Interviewer: The target is a GGDEF domain-containing protein from Sulfurimonas sp.
Target sequence: MDDYIKNRLRIEIEKAYYIAKRYKSASSFAILYFEGDLNITDLGHFVRISDHLLKTDDNHYFMHFTFTEHNDACKASQNLLLKLDKHLKNSNSCIAIDTFDITKSPTIVINRLTQILNAAKKNSYSRIEDENILNVIC
Starting binder sequence: SDEPLTSEENRRMREVMDELRRGYEEAKGPIPYGNSPENKALMDRLREAAYIVAMRMVAEGREEVTDDEIAEVIARV

Folding the sequences together gives this model.
């Protein structure tokens, strides 16, 4: 992930922290991996209008589920994967979800999502993972 | 309030924000891309309005924002 994209992610995470502090609200951060053609317009039709999307690399999107606590983000991700399976005509997509914590620096969030996603790509049976997969591996 | 929003309060915030953004774009056109001060100010005003409406909905036990509430917010932002 290049430094320009890391900077854009940091800004989005900092905005989410500002909102969460102001309203005591929830947010959830995720990275989607997919195989095939998936432009941001098509992905946007599968998520809520309030969610934010950023392409981070080939076959990767960062997703910010606004006003969405962890369990609801997992549910949204399950629904998203079902839609993507039909759209992409494969079941190779996976999602890493970070548990929201405003005391974590944006750099920690980005690194955790990357670690979780790499573990999720290796797990052929589970396609949605949070940081708990890192504890099982270790 | 100093307390975290409940699961219901977060869902109402999310639902009201979706309706306000949709209503705004229908009435005034697409919200511009980017982080300009104008876009930040608009989004801050929409979130403030959404908070007021969402908390009212929770207090009333109401599941849907009304068209009148949406129109009033859009006229003021």
Both the structures and the verdicts on binding discussed here are computed by prediction; none of them has been measured. If Asn35Glu were made, in the loop between the binder's first two helices, would binding to the target suffer?

Designer: Asn35 starts out with a hydrogen bond to the target's Lys15. The prediction is that binding would not suffer; it would improve, so this candidate becomes the parent. Glu35 is modelled in a salt bridge with the same lysine. The likely reason is charge: a negative side chain should suit a positive partner better than a neutral one does.

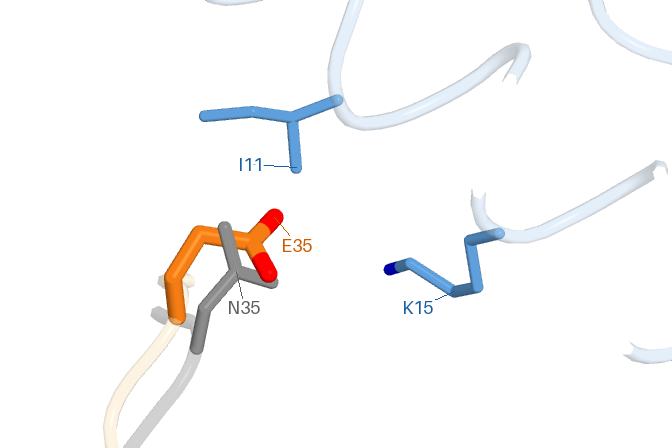
Asn35Glu beside the target's Ile11 and Lys15, with the old side chain in gray, the new one in orange and the target's residues in blue. Here and below, any dashes link polar atoms that lie close in one sampled model; some don't hold up in repeat predictions, and the text doesn't count them.

Interviewer: Next is Arg21Lys, on helix 1. Does that candidate retain, exceed or fall short of the parent's binding?

Designer: In the parent, Arg21 lies against the target's Ile49. The candidate is predicted to exceed the parent, and it takes over that role. Lys21 still rests on Ile49, so the listed contact is the same before and after. Lysine keeps the positive charge and has a long, flexible chain that can cover a hydrophobic neighbour, but the contacts don't say why it should do better than arginine.

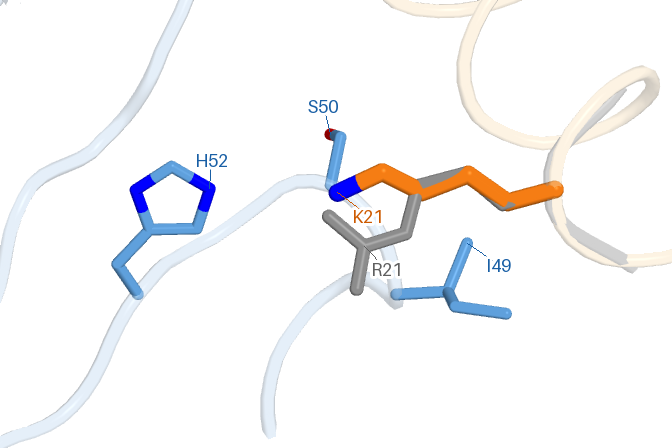
Arg21Lys beside the target's Ile49, Ser50 and His52.

Interviewer: Say whether Lys28Leu, near the end of helix 1, raises binding.

Designer: Lys28 has no lasting contact with the target. The mutation isn't predicted to raise binding; it lowers it by a large margin, and the parent stays. The model no longer settles on a trustworthy placement for the binder, so there are no new contacts to read. Swapping a charged side chain for a greasy one may disturb the binder itself or its solubility, but that is a guess, as no contact with the target explains the drop.

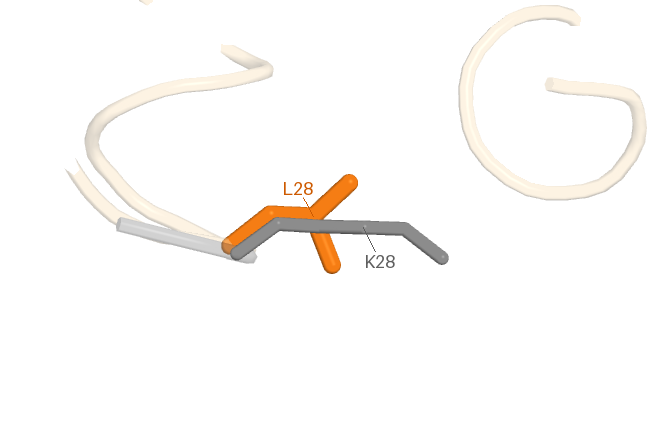
Lys28Leu laid onto the parent's pose, where no target residue is close enough to be drawn.

Interviewer: Is Asp18Gly, in the middle of helix 1, favourable or unfavourable for binding?

Designer: Asp18 is busy. It forms a salt bridge with the target's Arg48, hydrogen bonds to the side chain and backbone of Ser50, and contacts Ile49 as well. The mutation is predicted to be unfavourable, and the parent is kept. Glycine has no side chain to replace any of this, and only a faint touch on Ile49 remains. Losing the charge and the hydrogen bonds together is the probable cause.

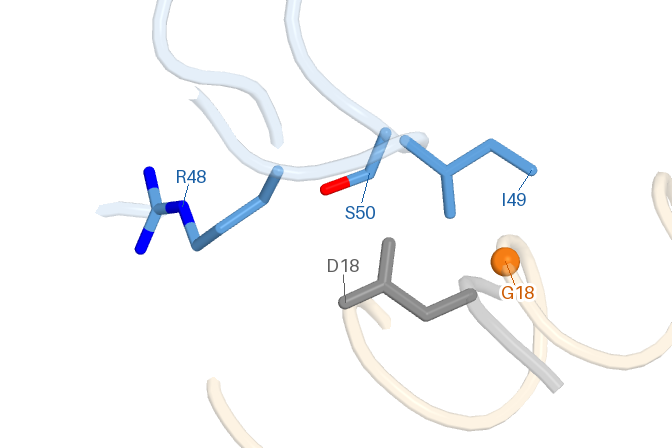
Asp18Gly beside the target's Arg48, Ile49 and Ser50.

Interviewer: Can you tell me whether binding gets worse or better with Ala27Arg, also near the end of helix 1?

Designer: Ala27 makes no steady contact with the target. Binding most likely gets better, by prediction, and the candidate becomes the new parent. Yet Arg27 makes no steady contact either. The gain may come from the added positive charge or from an effect on the binder itself, but the contacts can't tell us which.

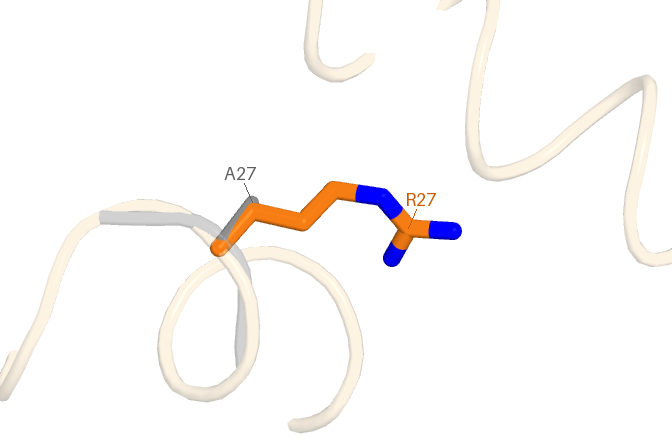
Ala27Arg, with no target residue close enough to be drawn.

Interviewer: Is binding diminished in the Met55Gln candidate, on helix 2?

Designer: Met55 has no steady contact with the target. Binding is predicted to be diminished, and severely, so the parent stands. Gln55 doesn't reach the target either. Elsewhere, the binder's Arg14 loses its salt bridge with the target's Asp72, though that may be a side effect. A plausible reading is that Met55 helps the binder's own helices pack, a job that a polar glutamine would do poorly.

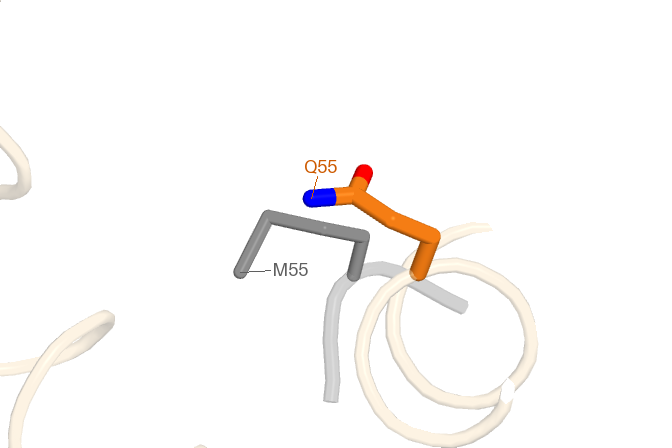
Met55Gln, with no target residue close enough to be drawn.

Interviewer: If Glu15Asp were made, on helix 1, would binding suffer?

Designer: Glu15 only grazes the target's Arg48. Binding is predicted to hold about steady, and the parent is retained. Asp15 is modelled in a salt bridge with Arg48, a contact that looks valuable on paper. Since Asp18 already pairs with that arginine, a second acid may add little.

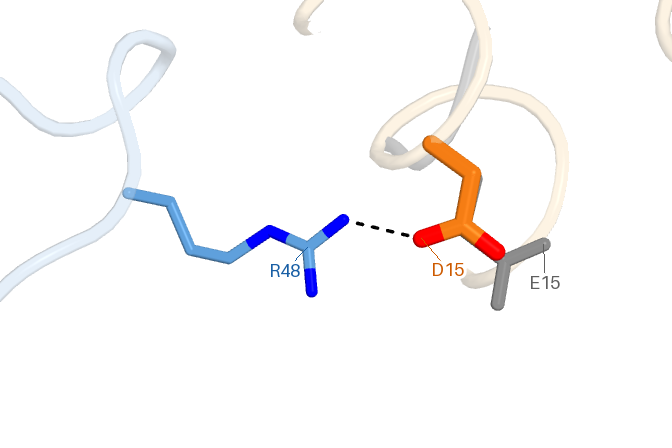
Glu15Asp beside the target's Arg48.

Interviewer: Glu25Val, further along helix 1: does it retain, exceed or fall short of the parent's binding?

Designer: Glu25 has no more than a marginal touch on the target's Ile49. The candidate is predicted to fall far short, and the parent remains. Val25 has no steady contact at all. Such a slight touch hardly accounts for so large a loss. Replacing a charged side chain with a hydrophobic one may harm the binder in some other way, but the contacts don't show it.

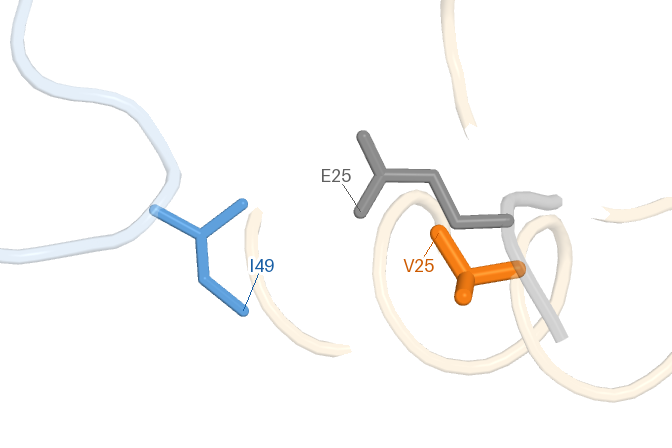
Glu25Val beside the target's Ile49.

Interviewer: Does Lys40Val, on helix 2, raise binding?

Designer: Lys40 makes no steady contact with the target. The mutation isn't expected to raise binding; it lowers it, and the parent is unchanged. Val40 gains no contact of its own, while the binder's Met17, over on helix 1, no longer packs against the target's Phe67. That suggests an indirect effect, perhaps a small change in how the binder sits, though the link is uncertain.

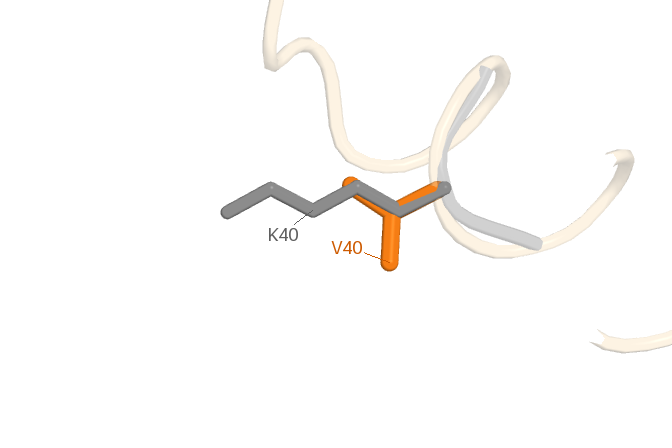
Lys40Val, with no target residue close enough to be drawn.

Interviewer: And Met57Ala, on helix 2: favourable or unfavourable?

Designer: Met57 has no steady contact with the target. The mutation is predicted to be unfavourable, and the parent is kept. Ala57 doesn't meet the target either, and no other contact is seen to change. Alanine is much smaller, so some of the binder's internal packing may be lost, but the interface itself offers no explanation.

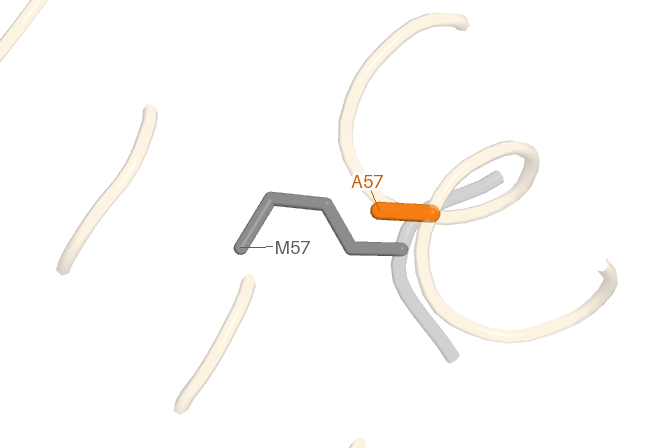
Met57Ala, with no target residue close enough to be drawn.

Interviewer: Does binding get worse or better with Arg47Trp, on helix 2?

Designer: Arg47 lies across the target's Ile19 and Tyr23. Binding most likely gets much worse, according to the prediction, and the parent holds its place. Trp47 still packs on both residues, so the loss isn't a matter of missing them. The salt bridge between the binder's Arg14 and the target's Asp72 does disappear. Tryptophan's bulk may fit badly here, but that remains an inference.

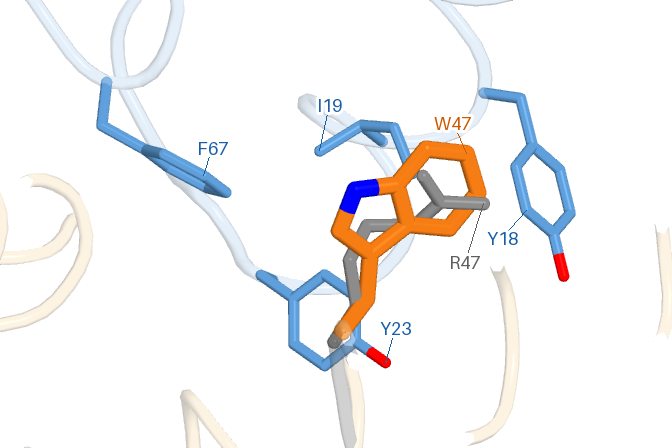
Arg47Trp beside the target's Tyr18, Ile19, Tyr23 and Phe67.

Interviewer: Back to position 18. Is binding diminished in the Asp18Phe candidate?

Designer: The parent still has Asp18 paired with the target's Arg48, hydrogen bonded to Ser50 and touching Ile49. Binding is predicted to be diminished, by a large margin, so the parent stays. Phe18 finds no steady contact with the target, and the binder's Lys21 also loses its hold on Ile49. A large, uncharged ring can't replace the acid's charge pairing, and it may get in the way too.

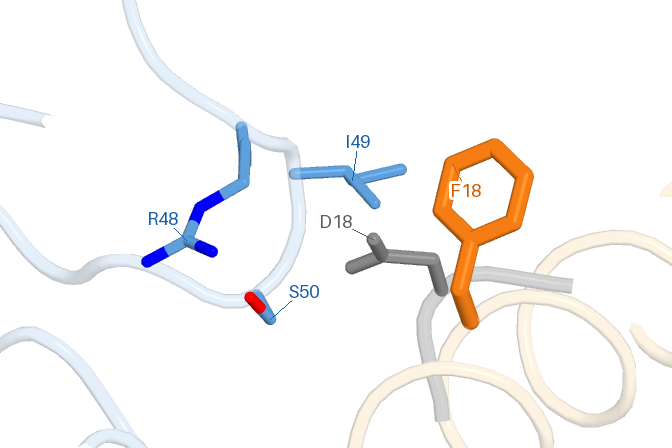
Asp18Phe beside the target's Arg48, Ile49 and Ser50.

Interviewer: If Arg47Lys were made, keeping the positive charge, would binding suffer?

Designer: Arg47 covers the target's Ile19 and Tyr23, as before. Yes, binding is predicted to suffer badly, and the parent is retained. Lys47 keeps Ile19 and picks up Phe67, but it loses Tyr23 and ends up near the target's Lys15, a like charge. Arginine's broad, flat end group probably suits an aromatic neighbour better than lysine's does.

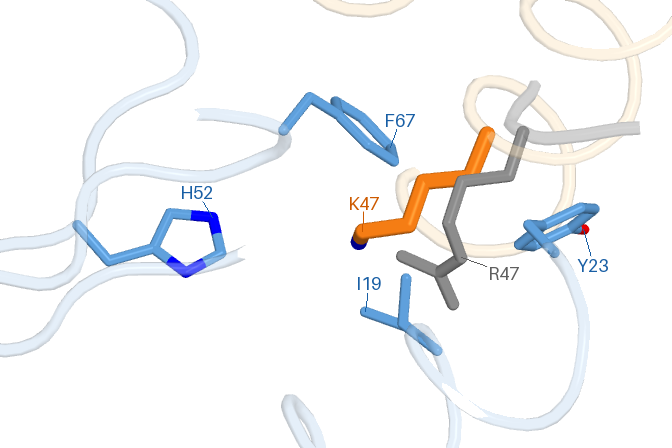
Arg47Lys beside the target's Ile19, Tyr23, His52 and Phe67.

Interviewer: Met13Val, on helix 1: does it retain, exceed or fall short?

Designer: Met13 packs on the target's Phe67. The candidate is predicted to fall far short, and the parent is unchanged. Val13 still touches Phe67, but the whole binder shifts. Leu5 and Met17 gain contacts, while Asp18 loses its hydrogen bonds to Ser50 and Glu35 loses its salt bridge with Lys15. Valine is shorter, and perhaps can't fill the space that methionine does.

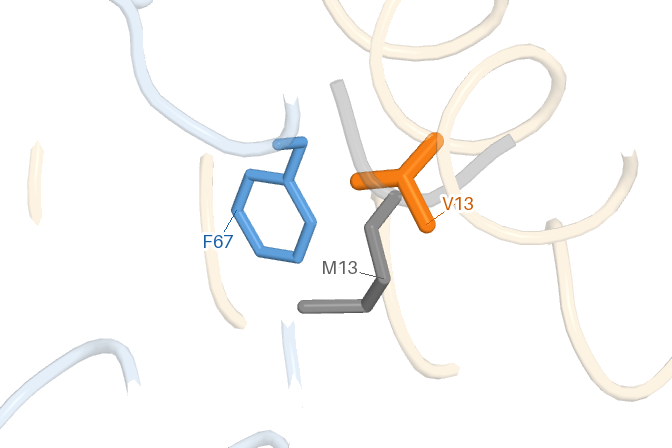
Met13Val beside the target's Phe67.

Interviewer: Say whether Arg47His raises binding.

Designer: Here again the parent's Arg47 packs on the target's Ile19 and Tyr23. The mutation isn't predicted to raise binding, which stays about flat, so the parent is kept. His47 holds both residues and adds Phe67, while the salt bridge from Arg14 to Asp72 is lost. A ring of modest size seems to be tolerated where the larger tryptophan is not.

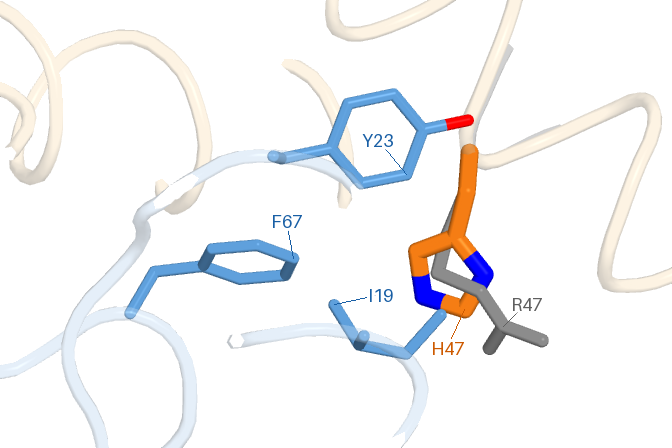
Arg47His beside the target's Ile19, Tyr23 and Phe67.

Interviewer: Is Glu48Leu, next door on helix 2, favourable or unfavourable?

Designer: Glu48 forms a salt bridge with the target's Arg22, and it both hydrogen bonds to and packs against Tyr23. The mutation is predicted to be strongly unfavourable, and the parent stays. The model finds no placement it can trust, so no new contacts can be described. Leucine can't pair with Arg22's charge, which is the likeliest reason.

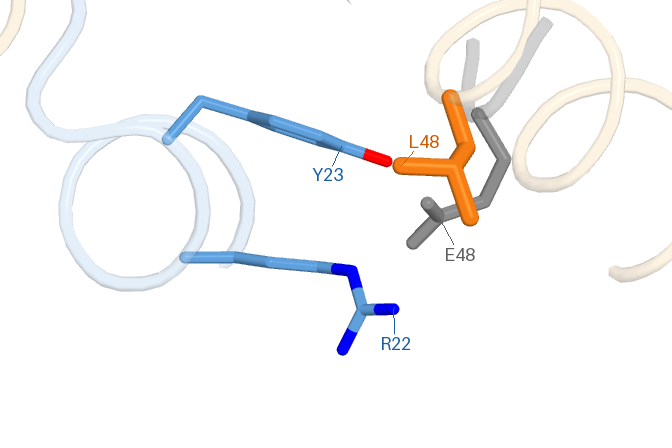
Glu48Leu laid onto the parent's pose, beside the target's Arg22 and Tyr23.

Interviewer: Which design stands as the best overall?

Designer: The one carrying Asn35Glu + Arg21Lys + Ala27Arg. It is predicted to bind far better than the starting design.
Best design sequence: SDEPLTSEENRRMREVMDELKRGYEERKGPIPYGESPENKALMDRLREAAYIVAMRMVAEGREEVTDDEIAEVIARV

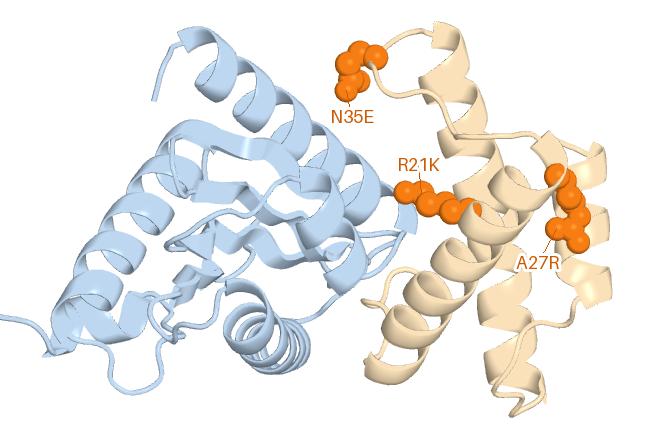
The whole complex, with the target in pale blue, the binder in pale orange and the side chains that differ from the start shown as orange spheres.

Interviewer: So what does this target want from a binder?

Designer: The predictions favor acids facing its basic residues. Position 48 needs an acid for Arg22 and Tyr23, and position 18 needs one for Arg48 and Ser50; neutral replacements at either cost binding. At position 35, glutamate opposite Lys15 does better than asparagine. A further acid near Arg48, at position 15, brings nothing extra.

The target's Phe67 wants a hydrophobic surface. Methionine at 13 serves it, while the shorter valine does not. At 47, beside Ile19 and Tyr23, arginine or histidine is suitable, but lysine and tryptophan are to be avoided. Touching the right residues is no guarantee, since tryptophan does that and still fares badly. At 21, lysine against Ile49 is preferred to arginine.

Positions away from the interface matter too. Met55 and Met57 are best left alone, as are the charged residues at 25, 28 and 40, where the hydrophobic replacements tried all lower predicted binding. Arginine at 27 helps for reasons the contacts don't reveal. Leu5, Ser7, Asn10, Arg14, Met17 and Tyr51 also touch the target in the model, but with no mutation tried there, their importance is still an open question.